# Shaping a minibinder against a DUF3368 protein

The target is a DUF3368 domain-containing protein from Actinomycetota: MTSKEPVSLVIDTGPLSHLAKAGWLSVLRSVAGGRTVVMTAEVEAELHEGLHRYPHLQQVLEARWIRTEELRSTAELTSFADFAARLVVGTRNVGEASVLAYAAVHDCVAVVDDGAARKAAHDFDVKQRGTLGLLCEAIREGLLTVDVVSDIADHLLESEYRLPFGPGNFRAWARENGLVPPDR

The starting binder has 63 residues: NEFIELFKKVKNPDEFREVAKKLAEDEDFKSEEELYEVIRFARFQFRKLFKENGLLSSSSSSQ

Modelled complex:
């Protein structure tokens, strides 16, 4: 037994919701590659609040392999405050600020799709991936195949998630953009 | 607790950030349990401030 905490993959409400709606929530276990899949208490609260309108969120709340973590330290609170202050001008998602704060303090990858959140992560040197980028990375690391990710992409499109390509076109798009190896 | 009362008075994210940074500077004076409760309250208070915006919007319009 090691005394070190395992590396985490901390995921925002949007990616959790979209993967669940597409029927592919469990793919996060493969993508994590030994990392613990985490959501923040703020993300969990957002899922609970959304259940009445979006019943598919129940899948996320029932997944025992997704751990909920609270921001417990002053370092996490100050990081949360910094991201929230940046993201609060206008409208906002509190879950995103909590996810970025967790990732910043724990030095782990945040999975966020919102452009403002991704820009904030970049500006603070927080590791981040969007949902599609995470799937492409999983292919490069041998954790998923191109065929499996192509199926996931098609199901995301069917569930009205936006992608920069149409149904059946993941492989061509990924090759054109150099995101997967050409011989795969 | 003094910080509980400060967080109750926060009206916007910049004020929240100011109180959070003050708490970080003073953490040596608090028991671990008391500090945790202040942090939990602060997070609850912030979420309360923006609950309706979070439910009705999923994106930021600012850069």
């Amino acid at each position: 037994m090691t005394s070190k905490e395992p590396v985490s993959l901390v995921i925002d409400t949007g990616p959790l919701s979209h993967l669940a709606k597409a029927g592919w929530l469990s793919v996060l276990r493969s993508v994590a590659g030994g990392r613990t899949v985490v959501m923040t208490a703020e993300v969990e609260a957002e899922l609970h609040e959304g259940l009445h309108r979006y019943p598919h969120l129940q899948q996320v709340l029932e997944a025992r392999w997704i751990r909920t973590e609270e921001l417990r330290s002053t370092a996490e609170l100050t990081s949360f405050a910094d991201f929230a202050a940046r993201l609060v001008v206008g409208t906002r998602n509190v879950g995103e600020a909590s996810v970025l704060a967790y990732a910043a303090v724990h030095d782990c990858v945040a999975v966020v799709d919102d452009g403002a959140a991704r820009k904030a992560a970049h500006d603070f040197d927080v590791k981040q991936r969007g949902t599609l980028g995470l799937l492409c990375e999983a292919i490069r690391e041998g954790l998923l195949t191109v065929d499996v990710v192509s199926d996931i992409a098609d199901h995301l499109l069917e569930s009205e998630y936006r992608l920069p390509f149409g149904p059946g076109n993941f492989r061509a798009w990924a090759r054109e953009n150099g995101l997967v190896p050409p011989d795969r | 607790n003094e910080f509980i009362e400060l967080f109750k008075k926060v009206k916007n994210p910049d004020e929240f950030r100011e109180v959070a940074k003050k708490l970080a500077e003073d953490e040596d004076f608090k028991s671990e349990e008391e500090l945790y409760e202040v942090i939990r309250f602060a997070r609850f208070q912030f979420r309360k401030l923006f609950k309706e915006n979070g439910l009705l919007s999923s994106s930021s319009s600012s850069q």

The site centres on a helical, largely nonpolar stretch of the target running from Thr74 through Leu77 and Phe80 to Val88, bordered by the acidic Glu42, Glu49, Glu70 and Asp82. The binder covers it with its second and third helices, which are followed by a serine-rich tail. Every structure and change in binding described here is predicted, and none is measured. Each variant is compared with its parent sequence, the best design so far.

## The nonpolar centre and its borders

What happens when the binder takes the mutations alanine 20 to lysine, leucine 35 to phenylalanine and phenylalanine 46 to tryptophan? Binding is predicted to diminish sharply. In the parent sequence, Ala20 meets the target's Leu77, Leu35 its Thr74, and Phe46 its Phe80, Ala84, Val88 and Val94. All the replacements are larger and may crowd the interface, though the variant cannot be placed reliably.

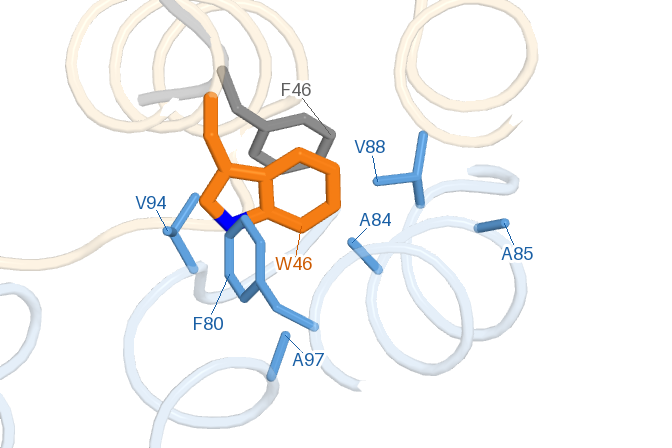
Phenylalanine 46 to tryptophan is laid onto the parent pose, with the old side chain gray, the new one orange, and target residues including Phe80 and Val88 blue. The close-ups each come from a single predicted structure, whose polar contacts are dashed; some don't hold up in repeat predictions, and the text doesn't count them.

How does the binder fare with proline 13 to tyrosine, glutamate 27 to arginine and arginine 43 to proline? The predicted effect is strongly negative, and no dependable complex emerges. Pro13 normally rests on the target's Ala85, while Arg43 forms salt bridges with its Glu42 and Glu70. Proline cannot replace that charge and may also distort the third helix.

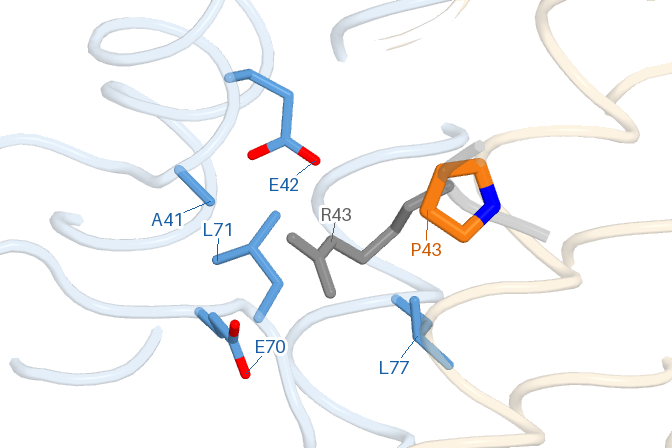
Arginine 43 to proline is shown beside target Glu42, Glu70 and Leu71.

What about isoleucine 39 to leucine, asparagine 53 to methionine and leucine 55 to valine? These are expected to hurt badly, leaving the binder's placement uncertain. Of the original residues, only Ile39 has lasting contacts, with the target's Arg72, Ser73, Thr74 and Leu77. Leucine is the same size but branches differently, so shape may matter here.

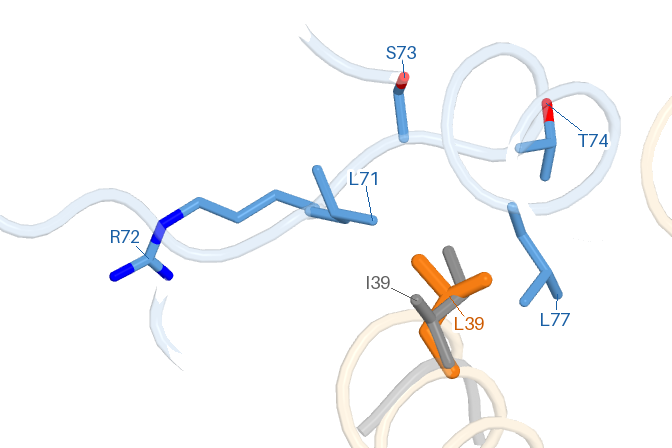
Isoleucine 39 to leucine is shown with target Arg72, Thr74 and Leu77.

What follows from arginine 17 to tyrosine with leucine 55 to glutamine? The pair is expected to reduce affinity greatly. Binder Arg17 lies along the target's Ala81, Asp82 and Ala85, whereas tyrosine reaches only Ala81. Binder position 55 holds no lasting contact either way, which suggests that a flexible, positive chain suits the neighbourhood of Asp82.

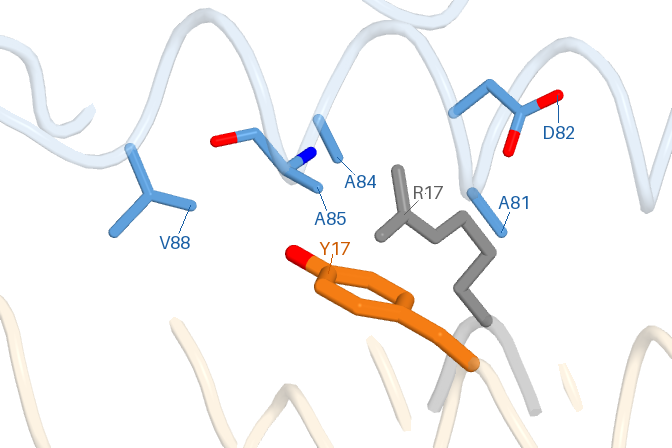
Arginine 17 to tyrosine appears near target Ala81, Asp82 and Ala85.

How do arginine 43 to tryptophan and serine 62 to arginine turn out? They are predicted to diminish binding steeply, with no trustworthy bound arrangement. Tryptophan, like proline, cannot form salt bridges with the target's Glu42 and Glu70, so lost charge pairing is a plausible common cause.

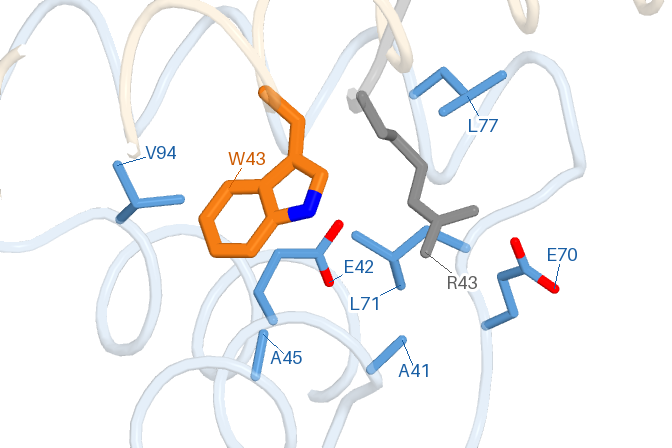
Arginine 43 to tryptophan is drawn with target Glu42, Glu70 and Leu71.

## The rim and the helical face

What comes of lysine 21 to tyrosine, leucine 35 to lysine and serine 59 to leucine? This variant is predicted to boost binding and becomes the parent sequence. Binder Tyr21 trades a salt bridge with target Asp82 for a hydrogen bond, and lies against both that residue and Thr78. Lys35 keeps the contact with target Thr74. The binder shifts, with Leu59 reaching the target's His18 and Tyr54, and Leu55 its Thr13. Burying more surface may explain the gain, but no single mutation can be credited.

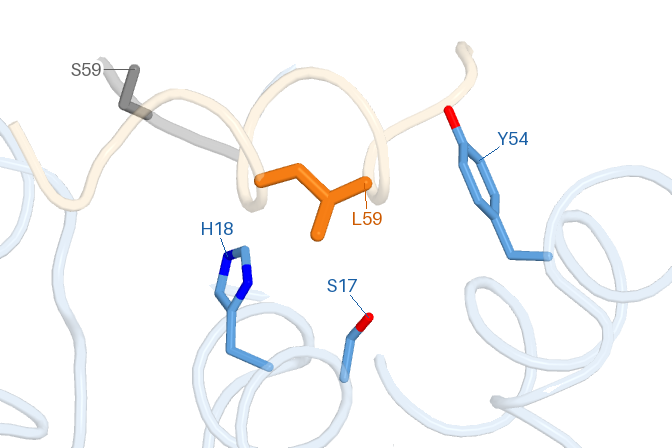
Serine 59 to leucine is shown near target His18 and Tyr54, with the old binder laid onto the new pose.

Where do arginine 17 to valine, alanine 20 to threonine and isoleucine 39 to valine lead? The predicted effect is negative and large. Val17 still meets target Ala81, Thr20 adds target Thr78 and Ala81, and Val39 loses target Ser73. These modest changes hardly explain the drop, although valine and threonine branch close to the backbone and may weaken the second helix.

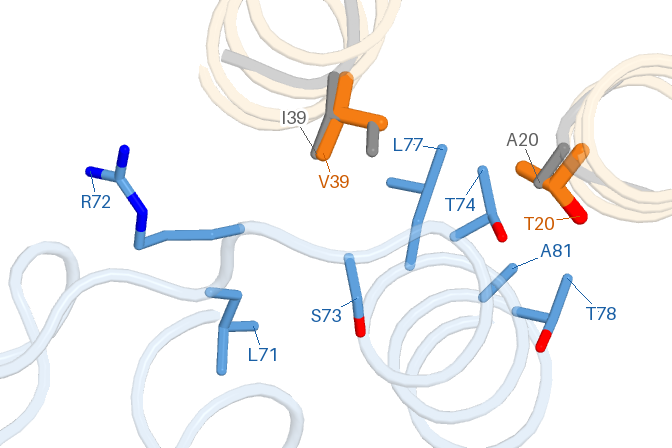
Isoleucine 39 to valine and alanine 20 to threonine appear with target Thr74, Leu77 and Thr78.

What do phenylalanine 46 to methionine and glutamate 52 to glutamine do? Predicted binding is about unchanged, so the parent sequence stays. Met46 keeps the target's Phe80 and Ala84 but not Val88 or Val94, and Gln52 lets go of its Thr91 and Arg92. Binder Phe50 picks up Val94, perhaps compensating.

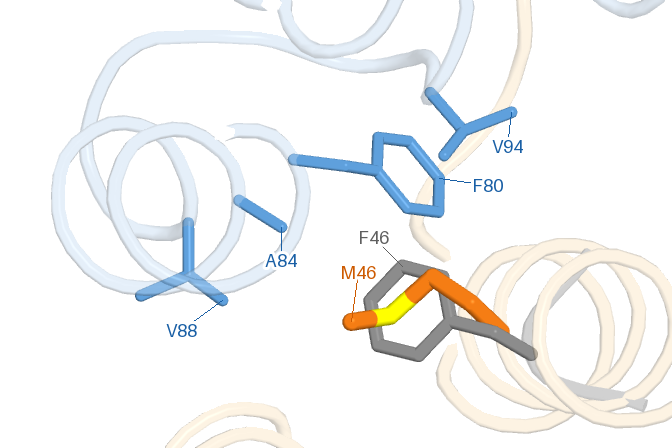
Phenylalanine 46 to methionine is shown among target Phe80, Ala84, Val88 and Val94.

And proline 13 to alanine with glycine 54 to glutamate? The predicted effect is neutral, and neither is kept. Ala13 retains target Ala85 but loses Val88, while Glu54 gains target Asn93, possibly an even exchange.

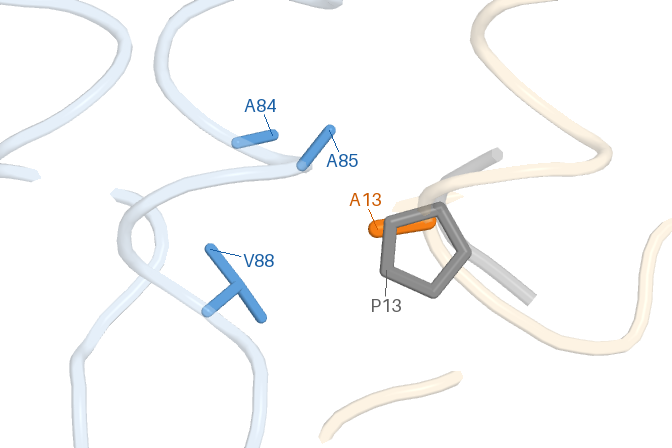
Proline 13 to alanine is drawn beside target Ala84, Ala85 and Val88.

## The Arg72 loop and neighbouring glutamates

What if the mutations are arginine 17 to tryptophan, tyrosine 36 to asparagine and arginine 47 to asparagine? They are expected to hurt severely, and the complex cannot be modelled with confidence. In the parent sequence, Arg17 touches the target's Ala81, Tyr36 hydrogen-bonds to its Glu70 and Arg72, and Arg47 pairs with its Glu49. Disturbing any of these could contribute.

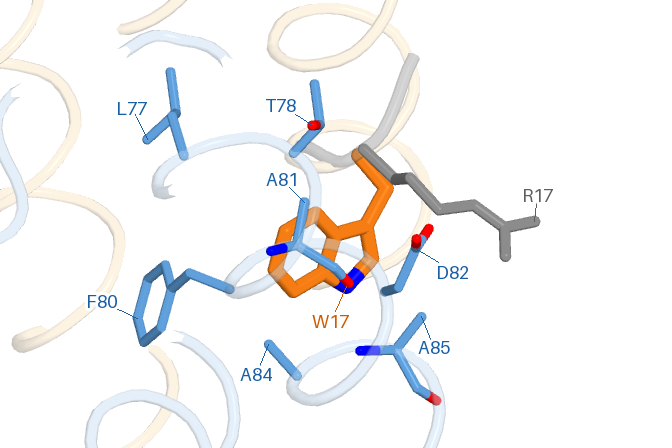
Arginine 17 to tryptophan is laid onto the parent pose near target Ala81 and Asp82.

How does the binder respond to tyrosine 36 to glutamate, isoleucine 39 to leucine and glutamate 52 to arginine? A large reduction in affinity is expected. Glu36 forms a salt bridge with target Arg72, but Leu39 loses the target's Arg72 and Thr74, and Arg52 leaves its Thr91 and Arg92. Binder Arg47 also loses its bridge to Glu49. The new charge pair apparently cannot offset all this.

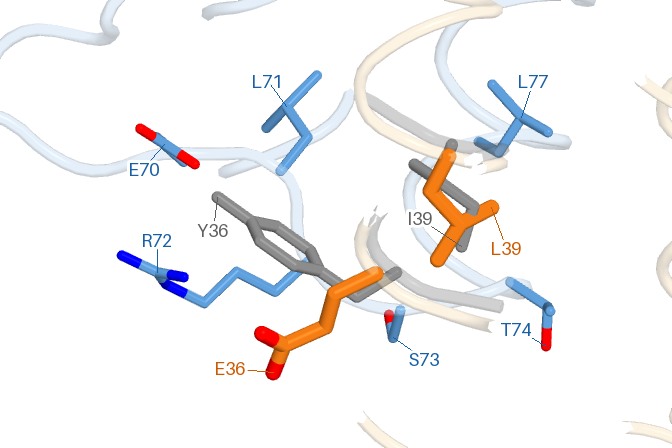
Isoleucine 39 to leucine and tyrosine 36 to glutamate appear with target Glu70, Arg72 and Thr74.

What results from lysine 35 to tyrosine, isoleucine 39 to tryptophan and arginine 40 to lysine? Together they are predicted to diminish binding greatly. Tyr35 hydrogen-bonds to target Thr74, and Trp39 reaches the target's Phe80 and Leu71 backbone while giving up Ser73 and Thr74. Binder Phe16 loses target Leu77, so the bulky ring may gain its contacts at a neighbour's expense.

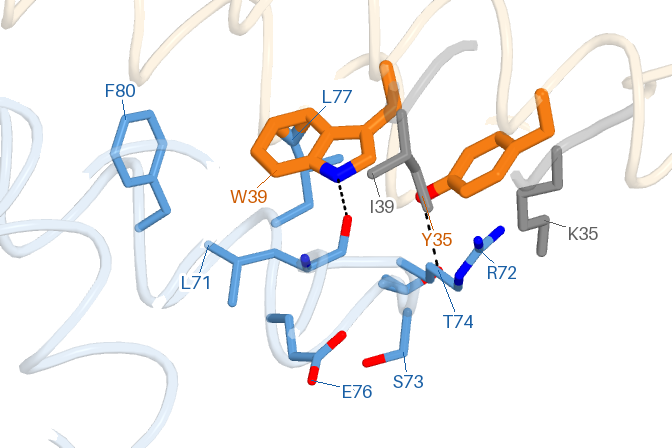
Isoleucine 39 to tryptophan and lysine 35 to tyrosine are shown with target Leu71, Thr74, Leu77 and Phe80.

What of phenylalanine 7 to leucine, alanine 24 to leucine and arginine 47 to glutamine? Their predicted effect is heavily negative. Leu24 adds target Thr78, while Gln47 exchanges the salt bridge with target Glu49 for a hydrogen bond to the backbone of Glu42. The lost charge may be responsible, though Leu7 could also alter the binder's own packing.

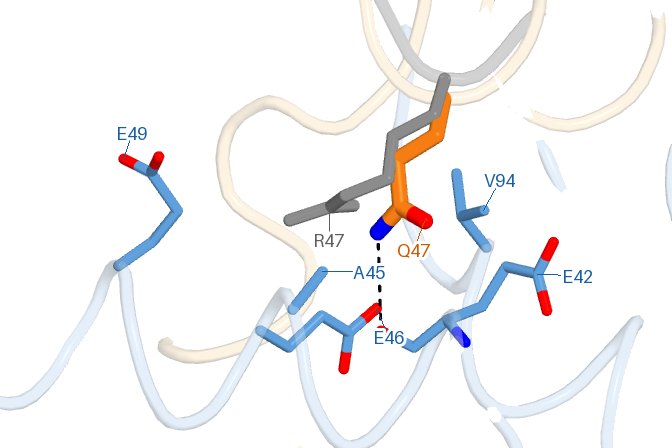
Arginine 47 to glutamine is drawn near target Glu42, Ala45 and Glu49.

## The binder's tail and third helix

What happens with serine 57 to glutamate and leucine 59 to histidine? Little change in affinity is expected, and the parent sequence stands. The binder shifts, and His59 only grazes target Arg92, whereas leucine lies against His18 and Tyr54. Glu57 finds no lasting partner. A new salt bridge from binder Arg40 to target Glu70 may balance the loss.

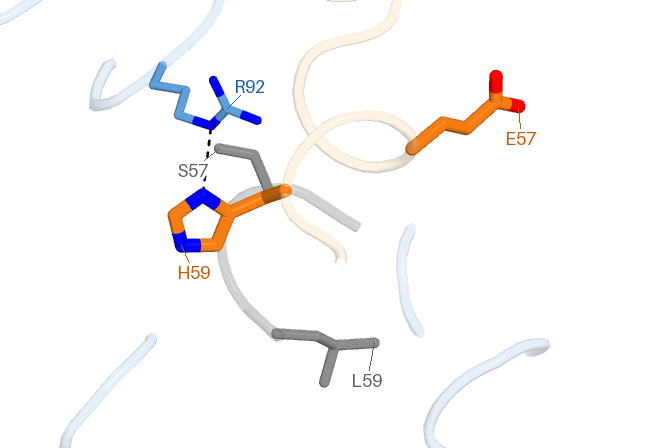
Leucine 59 to histidine and serine 57 to glutamate appear with target Arg92, the old binder laid onto the new pose.

How do tyrosine 36 to isoleucine and phenylalanine 50 to leucine fare? They are expected to help, and both enter the parent sequence. Ile36 gives up the hydrogen bonds to target Glu70 and Arg72, but binder Arg40 now forms a salt bridge with Glu70, and Arg43 reaches target Phe80. Leu50 keeps target Val88, which binder Phe46 releases. Smaller side chains may let the arginines settle better, though the two mutations are not tested separately.

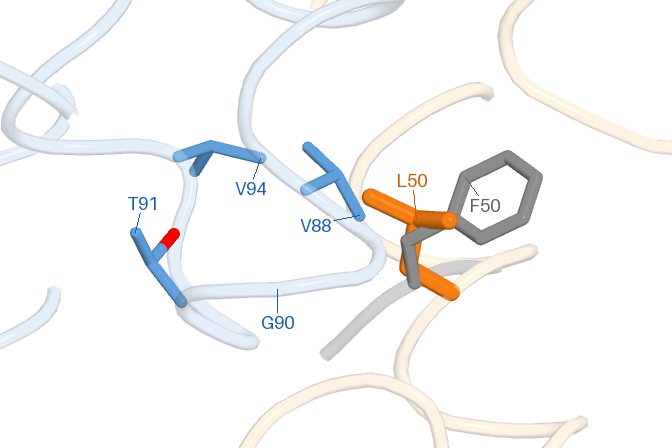
Phenylalanine 50 to leucine is shown beside target Val88, Thr91 and Val94.

What about glutamate 33 to glutamine and glutamine 63 to asparagine? Predicted binding stays roughly level, and neither carries forward. Binder position 33 remains without a steady partner. Asn63 adds target Tyr161 and a hydrogen bond to the Arg162 backbone, but contacts at a chain end may be too mobile to matter much.

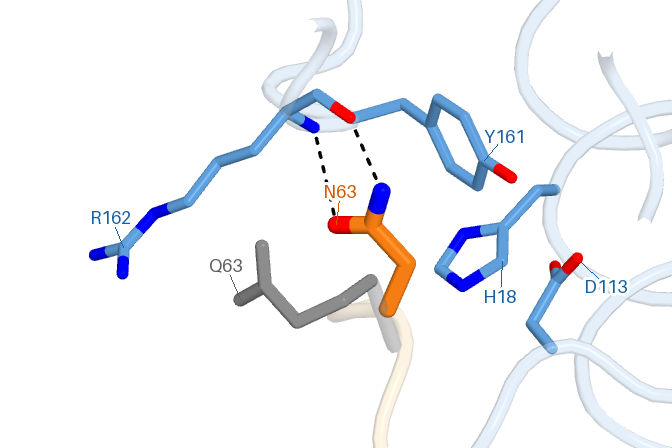
Glutamine 63 to asparagine is drawn with target Tyr161 and Arg162.

Where do phenylalanine 46 to aspartate and lysine 51 to asparagine leave the binder? They are expected to reduce affinity drastically, and no reliable placement is found. Aspartate would bring a charge against the target's nonpolar Phe80 and Ala84, and asparagine cannot keep the lysine's salt bridge with target Glu49. Either could be costly.

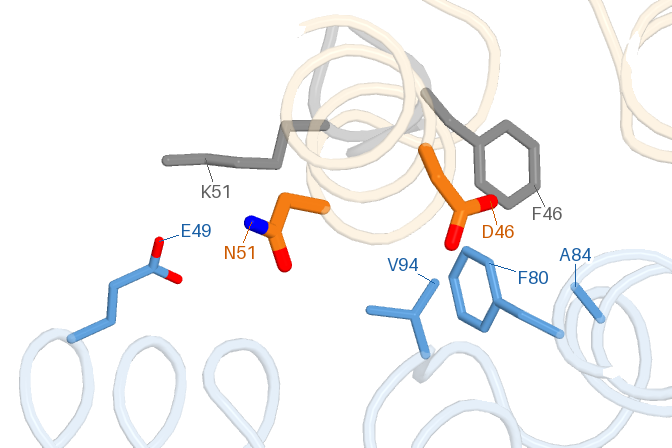
Phenylalanine 46 to aspartate and lysine 51 to asparagine are laid onto the parent pose near target Glu49, Phe80 and Ala84.

## The whole interface

The best design overall carries Tyr21, Lys35, Ile36, Leu50 and Leu59. It is predicted to bind better than the start, with a confidently modelled interface.

Its sequence is: NEFIELFKKVKNPDEFREVAYKLAEDEDFKSEEEKIEVIRFARFQFRKLLKENGLLSSLSSSQ

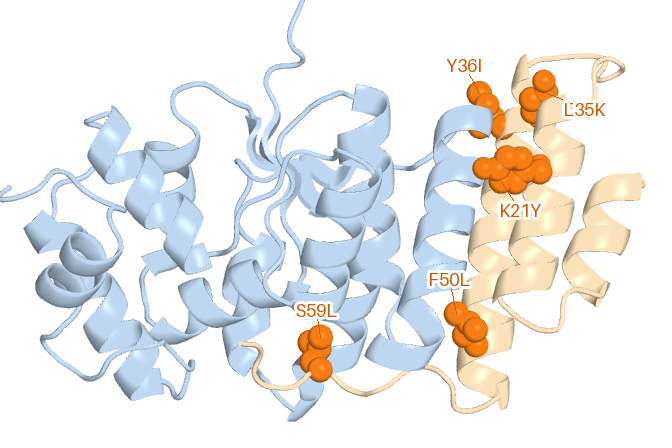
The final complex shows the target in pale blue and the binder in pale orange, with side chains that differ from the start as orange spheres.

The predictions favor a closely fitted nonpolar centre, with binder Phe16, Ala20 and Ile39 around target Leu77, and phenylalanine or methionine at binder position 46 against target Phe80 and Ala84. Around it they favor positive side chains facing the target's acids: Arg17 at Asp82, Arg40 at Glu70, Arg43 at Glu42 and Glu70, and Arg47 and Lys51 at Glu49. The binder's Tyr21, Lys35 and Leu59 are favored as a group, as are Ile36 and Leu50, while the tail tolerates some variety.

They argue against replacing binder Arg17, Arg43 or Arg47, reshaping Ile39, enlarging Ala20, or putting tryptophan or aspartate at position 46. Each of these warnings is an inference, because every variant carries more than one mutation.